Designing a minibinder for a KNR4-like protein

An arginine juts from one helix of the target, a KNR4-like cell wall assembly and cell proliferation coordinating protein from Bacillaceae. Beside it lie leucines and an isoleucine, ringed by charged side chains.

Target sequence: MEGNTKLEWRFVKNPATEKSLNNLENEFDILLPSTYRILMKLYNGGRPKPNKYYIQQEERVVKSFLNVYPVKGGVKDVVSWLELPQKVIPFANDPFGNYLCFDYRNISYMEPTIVLWEHEKNRLVIVEQSFEAFLRMLKKGVNN

Starting 80-residue binder: DEARDTIQIYLDLISSLLELLRNGNYTLEQKQSIVDSMKYAMSEAERLNRRHGIPPSGEQKRLKTGTERAARAVAREAQQ

In silico complex, binder last:
């Protein structure tokens, strides 16, 4: 009997390689969270289910994690289109033109916080303190 | 609790990586990357077990055995 509650992923693109992930790190002079690196080796460009997360009491949704390869709509391409501060690197989009990002600006260490770039308001809003905390929130599908 | 939830994230990753390794046609380099990812995830789960006094579950023990078997298989292939 299956009682599985883990994240499911659809519309997955070519698996990330160590080289592709290292290229992103070198491009932006950052270190990606290890769990993100593993996820992209499994589910590069994929759409998670559950896909809901919360900023305080407001429900948000994730659409797709961005392709790590230098393609249209991938991480590098999105960086070229957005006016993000340095050290803010997008990793997923939503249906409304917003982007979840790793935020390396306020840390003296390698683990970024998670922020949402809100297209219509031209602002960054704090989502979670780590990528692992963000994954926990997605997996639960409820506001903590 | 947060520690148990995080351990389960790592176990889910290991389970998915084992499935990926079994069902795919990968170069030796790709297989080594997958094995290294499984080892990392298991190491992190074990760190959390120790830090928070959480004994490994039966699932975790089975996945550790699977990880070790996969690592040995890839190591044998590398010698050819």
């Amino acid at each position: 009997m299956e009682g599985n509650t883990k994240l499911e992923w659809r519309f997955v693109k070519n698996p990330a390689t160590e080289k592709s992930l290292n290229n992103l790190e070198n491009e932006f002079d950052i270190l990606l969270p290890s769990t993100y690196r593993i996820l992209m080796k499994l589910y590069n460009g994929g759409r998670p289910k559950p896909n809901k997360y919360y900023i305080q009491q407001e429900e948000r949704v994730v659409k797709s994690f961005l392709n790590v390869y230098p393609v249209k709509g991938g991480v590098k391409d999105v960086v070229s289109w957005l006016e993000l501060p340095q050290k803010v690197i997008p990793f997923a989009n939503d249906p409304f033109g917003n982007y979840l990002c790793f935020d390396y600006r306020n840390i003296s260490y390698m683990e970024p916080t998670i922020v949402l770039w809100e297209h219509e308001k031209n602002r960054l809003v704090i989502v979670e303190q780590s990528f692992e905390a963000f994954l926990r929130m997605l997996k639960k599908g409820v506001n903590n | 609790d947060e520690a148990r939830d995080t351990i389960q994230i790592y176990l889910d990753l290991i389970s998915s990586l084992l499935e990926l390794l079994r069902n795919g046609n990968y170069t030796l380099e790709q297989k080594q990357s997958i094995v290294d990812s499984m080892k990392y995830a298991m190491s992190e789960a074990e760190r959390l077990n120790r830090r928070h006094g959480i004994p490994p579950s039966g699932e975790q023990k089975r996945l550790k055995t699977g990880t070790e078997r996969a690592a040995r298989a890839v190591a044998r292939e590398a010698q050819q």

All structures and binding effects here are computed, not measured. Each mutant is made from, and compared with, the best design so far, called the incumbent. Changes are always in the binder, whose first helix carries the positions discussed up to 20 and whose second carries those from 33 onward. Three-letter names denote target residues unless marked otherwise.

What follows from changing aspartate 5 to glutamate, serine 16 to alanine, leucine 20 to arginine and serine 37 to aspartate? Aspartate 5 meets Arg136 and Lys140, serine 16 hydrogen-bonds to Lys6 and Tyr43, leucine 20 touches Leu42, and serine 37 hydrogen-bonds to Lys41. By the model, this mutant is more likely to bind, and it becomes the incumbent. Glutamate keeps the old contacts, and alanine rests on Leu42 without the hydrogen bonds. Arginine bonds to the Leu42 backbone, while the new aspartate forms a salt bridge with Lys41 despite nearby Glu18. These two additions may explain the gain, though neither is tested alone.

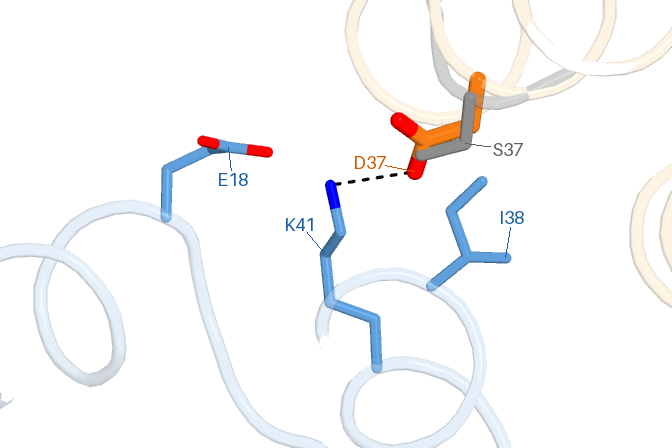
Serine 37 (gray) to aspartate (orange), with the target's Glu18, Ile38 and Lys41 in blue. Each close-up shows one of several predicted models, with close polar atoms joined by dashes; the discussion ignores those that don't recur across predictions.

How about glutamine 8 to asparagine, tyrosine 10 to asparagine, aspartate 12 to serine and tyrosine 40 to methionine? The glutamine grazes Lys139, the aspartate meets Lys6 and Lys139, and the tyrosines cover Thr35, Ser34 and Ile38. The model finds binding far less likely. All four replacements merely brush the target, so lost aromatic packing is a plausible cause.

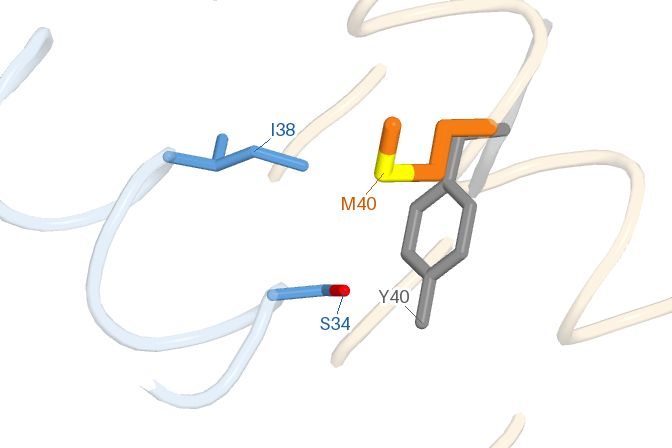
Tyrosine 40 to methionine, beside Ser34 and Ile38.

What if glutamate 5 goes to aspartate and leucine 17 to alanine? The glutamate pairs with Lys140, and the leucine lies against Ile38 and Leu42. Predicted binding is about as likely as before, and the incumbent stays. The salt bridge and Ile38 contact disappear, but alanine still reaches Leu42, and new contacts from neighboring positions may compensate.

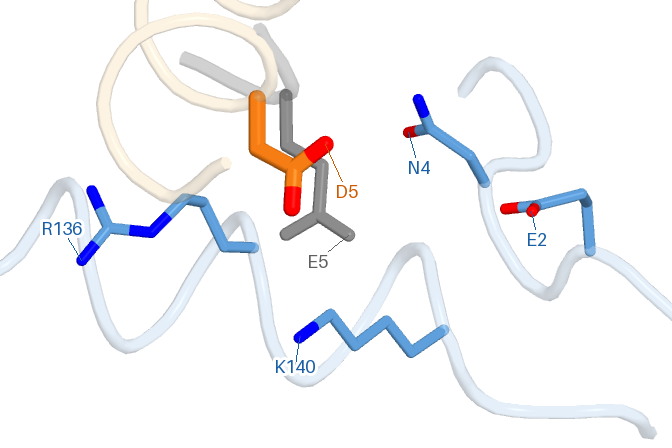
Glutamate 5 to aspartate, near Arg136 and Lys140.

What comes of glutamate 5 to arginine with aspartate 12 to glutamate? These acids pair with Lys140 and Lys139, respectively. The model sees no real difference, so neither change is kept. Arginine lies along Arg136 and Lys140 and bonds to the Gly3 backbone, while glutamate 12 retains its salt bridge. Position 5 apparently need not be acidic.

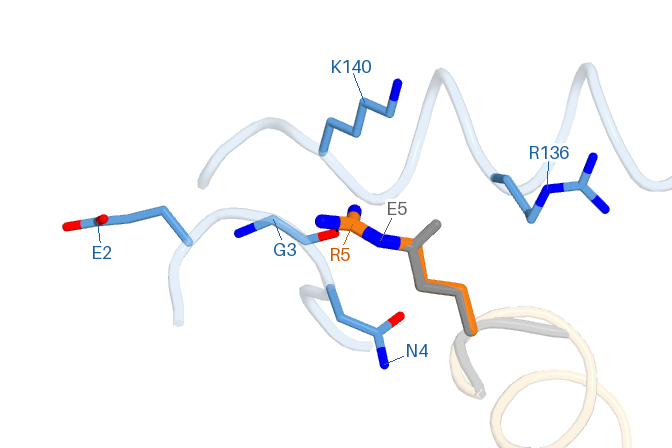
Glutamate 5 to arginine, with Gly3, Arg136 and Lys140.

What happens with serine 33 to threonine and alanine 41 to leucine? The serine skims Glu18 and Lys41, and the alanine has no lasting contact. Binding becomes more likely in the model, making this mutant the incumbent. Threonine settles against Glu18 and leucine reaches Ile38. The added nonpolar surface probably helps, even though binder Leu13 loses its packing on Ile38 and Leu39.

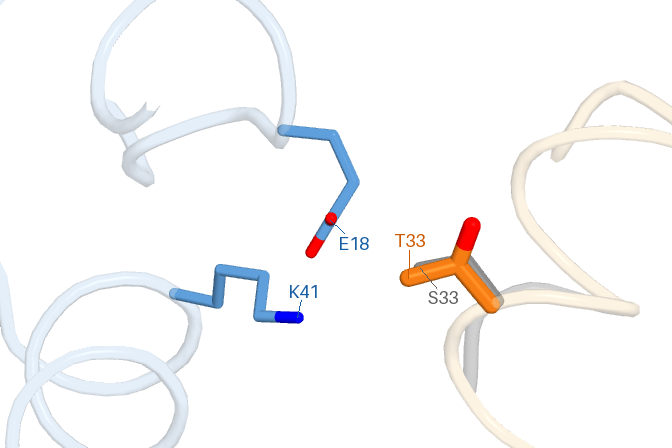
Serine 33 to threonine, beside Glu18 and Lys41.

How does threonine 6 to glutamate fare with tyrosine 40 to serine? The threonine hydrogen-bonds to Arg136, and the tyrosine covers Ser34 and Ile38. This pair is less likely to bind, by the model. Glutamate gains a salt bridge with Arg136, but serine loses touch with the target, and binder Tyr10 loses its hydrogen bond to Glu132. Those losses seem to outweigh the new charge pair.

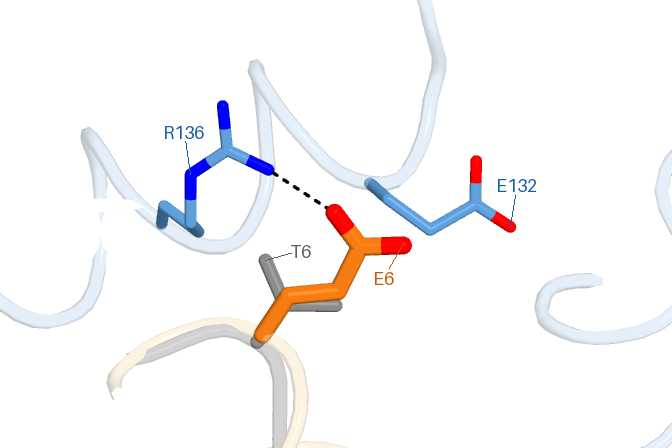
Threonine 6 to glutamate, with Glu132 and Arg136.

What about glutamate 2 to aspartate, glutamine 8 to aspartate, leucine 17 to valine and aspartate 37 to methionine? The original residues, in order, pair with Arg136, graze Lys139, touch Leu42 and pair with Lys41. The modelled likelihood of binding falls sharply. The first three contacts survive, but methionine can only lie against Ile38 and Lys41. The missing salt bridge is one suspect, and binder Tyr10 again loses its bond to Glu132.

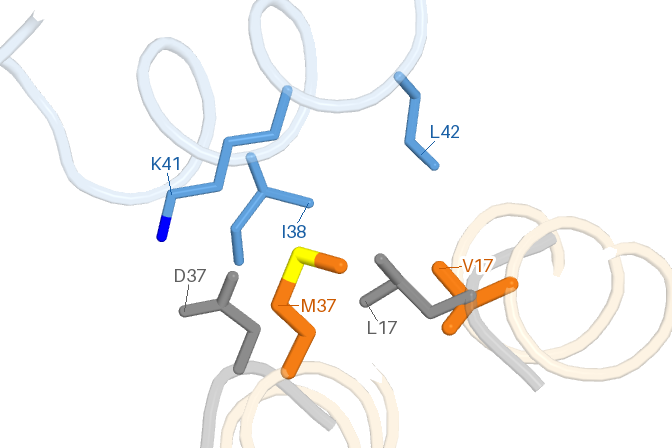
Aspartate 37 to methionine and leucine 17 to valine, with Ile38, Lys41 and Leu42.

What results from glutamate 2 to tyrosine and alanine 16 to phenylalanine? The glutamate forms a salt bridge with Arg136, and the alanine sits on Leu42. The model rates this mutant much less likely to bind. Tyrosine touches Arg136 without balancing its charge, and phenylalanine meets Lys6 and Tyr43 instead of Leu42. Either the lost charge pair or the extra bulk could be responsible.

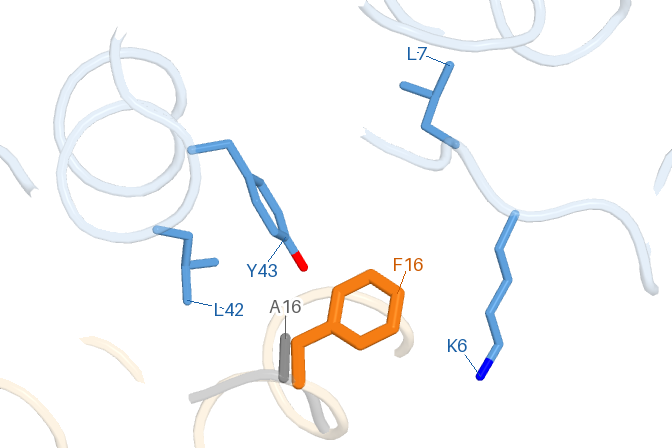
Alanine 16 to phenylalanine, among Lys6, Leu42 and Tyr43.

Where do tyrosine 10 to arginine and leucine 41 to isoleucine lead? The tyrosine lies against Glu132 and hydrogen-bonds to it, while the leucine touches Ile38. Binding is far less likely, according to the model. Arginine makes a salt bridge with Glu132 and isoleucine still meets Ile38, but binder Tyr40 slips off Ile38. A charge pair may be a poor substitute for ring packing.

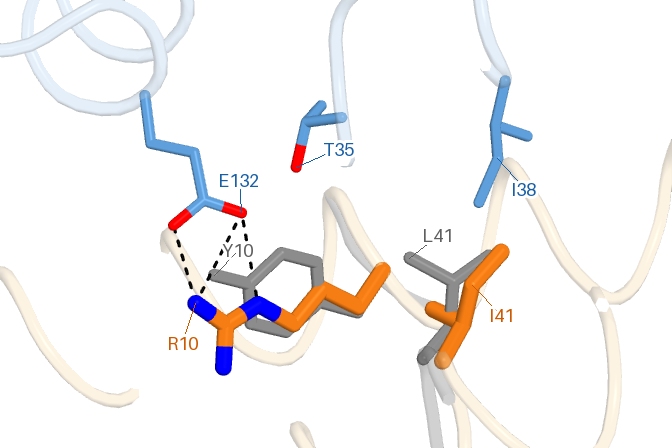
Tyrosine 10 to arginine and leucine 41 to isoleucine, with Thr35, Ile38 and Glu132.

What is the effect of glutamate 2 to arginine, glutamate 5 to glutamine, leucine 13 to lysine and leucine 17 to glutamate? The glutamates pair with Arg136 and Lys140, and the leucines face the patch around Leu42. Predicted chances of binding drop steeply. The binder adopts another pose, with arginine at the Gln57 backbone and lysine on Phe96. Burying charges in the original nonpolar patch would probably be costly.

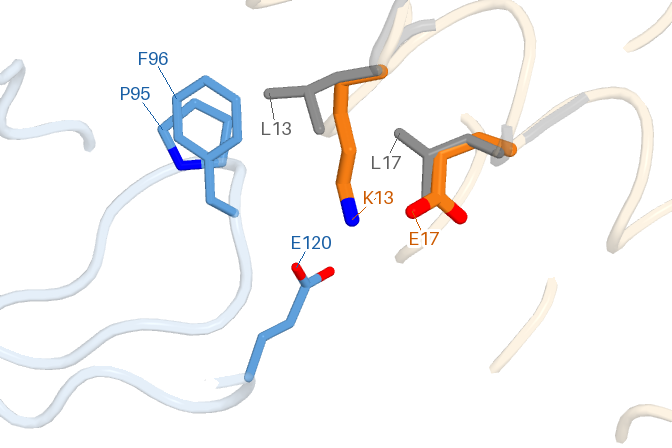
Leucine 13 to lysine and leucine 17 to glutamate near Pro95, Phe96 and Glu120, with the old binder laid onto the new pose.

How do leucine 13 to methionine and leucine 41 to tyrosine compare? The first leucine lightly touches Thr35, Leu39, Leu42 and Tyr43, and the second rests on Ile38. By the model, the mutant is much less likely to bind. Methionine packs more closely and tyrosine hydrogen-bonds to Ser34 and Thr35, but binder Tyr40 loses its hold on Ser34 and Ile38. The new ring may crowd out its neighbor.

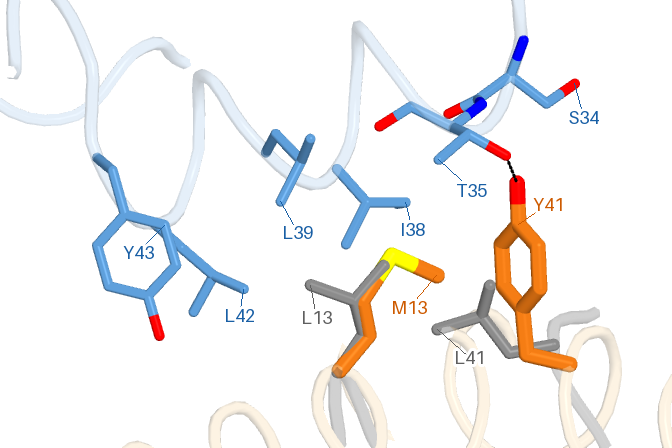
Leucine 13 to methionine and leucine 41 to tyrosine, around Ser34, Thr35, Ile38 and Leu39.

What about glutamate 2 to leucine, tyrosine 10 to tryptophan, arginine 20 to glutamate and tyrosine 40 to alanine? These positions engage Arg136, Glu132, Leu42 and the Ser34–Ile38 surface, respectively. The model makes binding far less likely. Tryptophan stays on Glu132 and bonds to Thr35, but the other three lose most or all contact, which probably accounts for the decline.

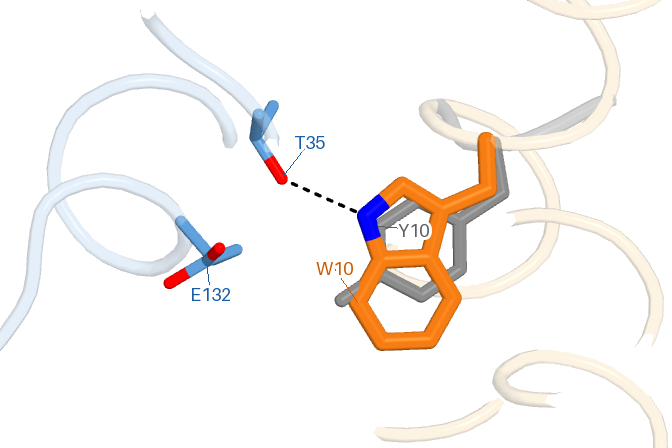
Tyrosine 10 to tryptophan, with Thr35 and Glu132.

What happens with aspartate 12 to glutamate and tyrosine 40 to tryptophan? The aspartate now touches just Lys6, and the tyrosine covers Ser34 and Ile38. The predicted likelihood of binding is essentially unchanged, and the incumbent remains. Glutamate reaches Lys139 for a salt bridge, while tryptophan covers the same surface as tyrosine, suggesting that either ring serves.

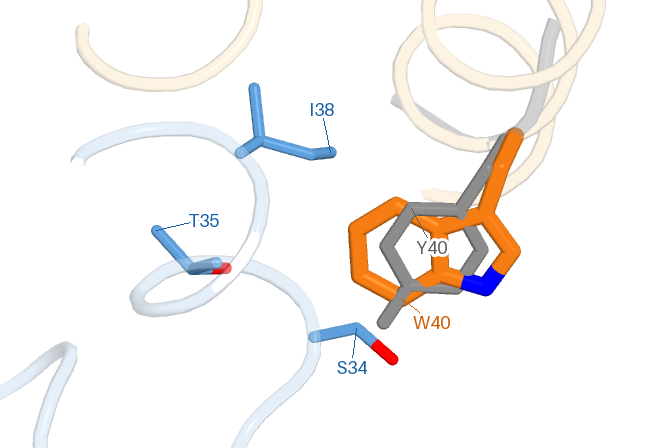
Tyrosine 40 to tryptophan, over Ser34, Thr35 and Ile38.

What if aspartate 12 goes to tyrosine and aspartate 37 to tryptophan? The former touches Lys6, and the latter pairs with Lys41. Here the model judges binding much less likely. Tyrosine bonds to Leu7 and Trp9, and tryptophan lies on Ile38 and Lys41 without a salt bridge. Binder Tyr10 leaves Glu132 and binder Tyr40 leaves Ile38, so the added bulk may unsettle both helices.

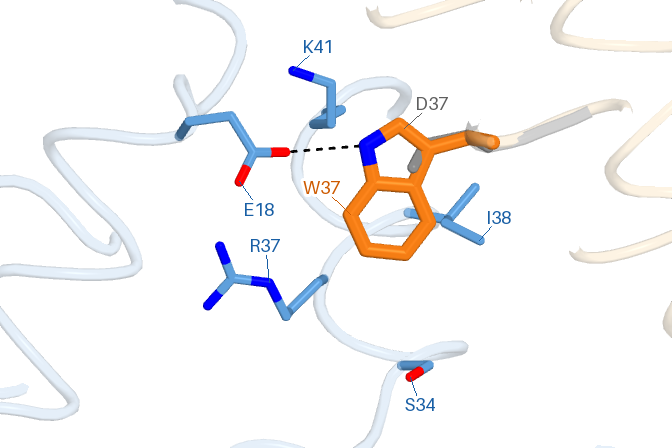
Aspartate 37 to tryptophan, near Glu18, Ile38 and Lys41.

What follows from arginine 4 to glutamate, glutamate 5 to aspartate, threonine 33 to serine and aspartate 37 to arginine? The arginine has no steady partner, while the others meet Lys140, Glu18 and Lys41, respectively. This mutant is far less likely to bind, by the model. No reliable pose emerges, so contacts cannot explain the result, though repulsion between arginine 37 and Lys41 is conceivable.

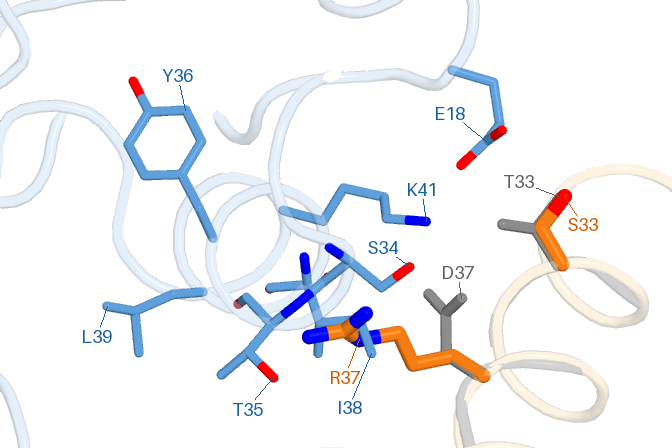
Aspartate 37 to arginine and threonine 33 to serine, laid onto the earlier pose near Glu18, Ile38 and Lys41.

How does a mutant fare with glutamate 5 to glutamine, isoleucine 9 to leucine, tyrosine 10 to arginine and leucine 17 to tyrosine? The old residues meet Lys140, the Leu135–Arg136 surface, Glu132 and Leu42, respectively. The model considers it less likely to bind. Glutamine loses the salt bridge, leucine trades Arg136 for Glu132, arginine pairs with Glu132, and tyrosine adds Ile38. Losing the ring at position 10 may again be the cost.

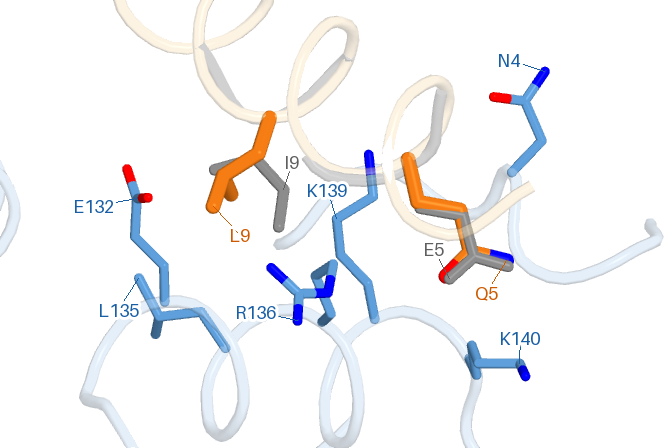
Isoleucine 9 to leucine and glutamate 5 to glutamine, with Glu132, Leu135, Arg136 and Lys140.

What comes of isoleucine 9 to glutamate with threonine 33 to tryptophan? The isoleucine rests on Leu135 and Arg136, and the threonine on Glu18. Binding becomes much less likely in the model. Glutamate pairs with Lys139 but leaves Arg136, as does binder Glu5, while tryptophan stays on Glu18. Placing a charge against nonpolar Leu135 is a possible cause.

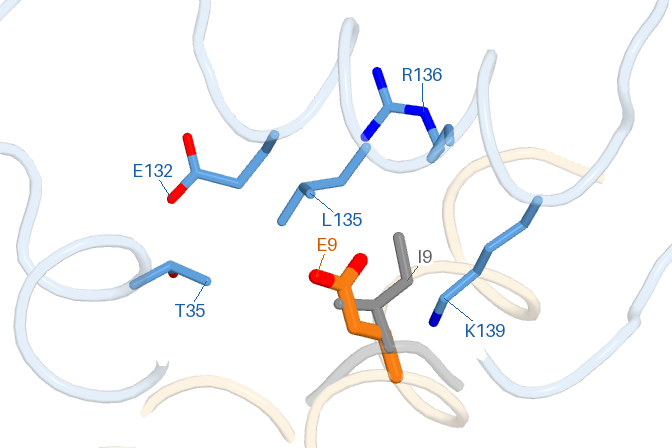
Isoleucine 9 to glutamate, near Leu135, Arg136 and Lys139.

The best design overall carries six changes: aspartate 5 to glutamate, serine 16 to alanine, leucine 20 to arginine, serine 33 to threonine, serine 37 to aspartate and alanine 41 to leucine. The model is confident of its interface and finds it more likely to bind than the starting design.

Final sequence: DEARETIQIYLDLISALLERLRNGNYTLEQKQTIVDDMKYLMSEAERLNRRHGIPPSGEQKRLKTGTERAARAVAREAQQ

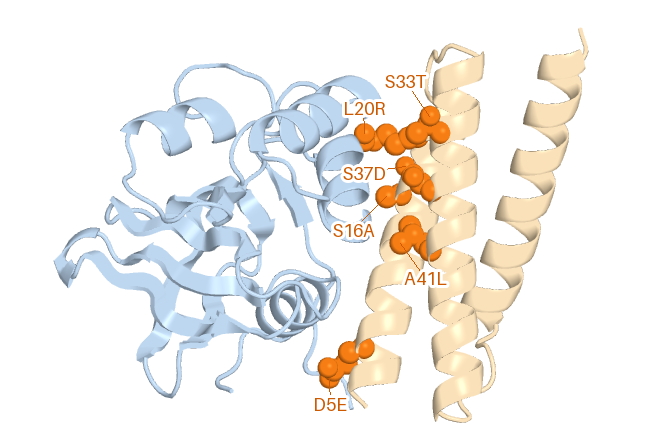
The final complex, with the target pale blue, the binder pale orange and the changed side chains as orange spheres.

Because changes always come in groups, preferences at single positions are inferences. On the binder's first helix, the predictions favor an acid at 2 and threonine at 6 for Arg136, isoleucine at 9 for Leu135, and tyrosine at 10 for Glu132. Around Leu42 they favor nonpolar residues at 13 and 17, a small one at 16, and arginine at 20 to reach the backbone. On the second helix, they favor threonine at 33, aspartate at 37 facing Lys41, and an aromatic ring at 40 with leucine at 41 covering Ile38. Position 5 tolerates either charge, and position 12 either acid. The predictions discourage charges against the nonpolar patches, bulky rings at 12, 16, 37 or 41, and trading the rings at 10 and 40 for small or charged side chains.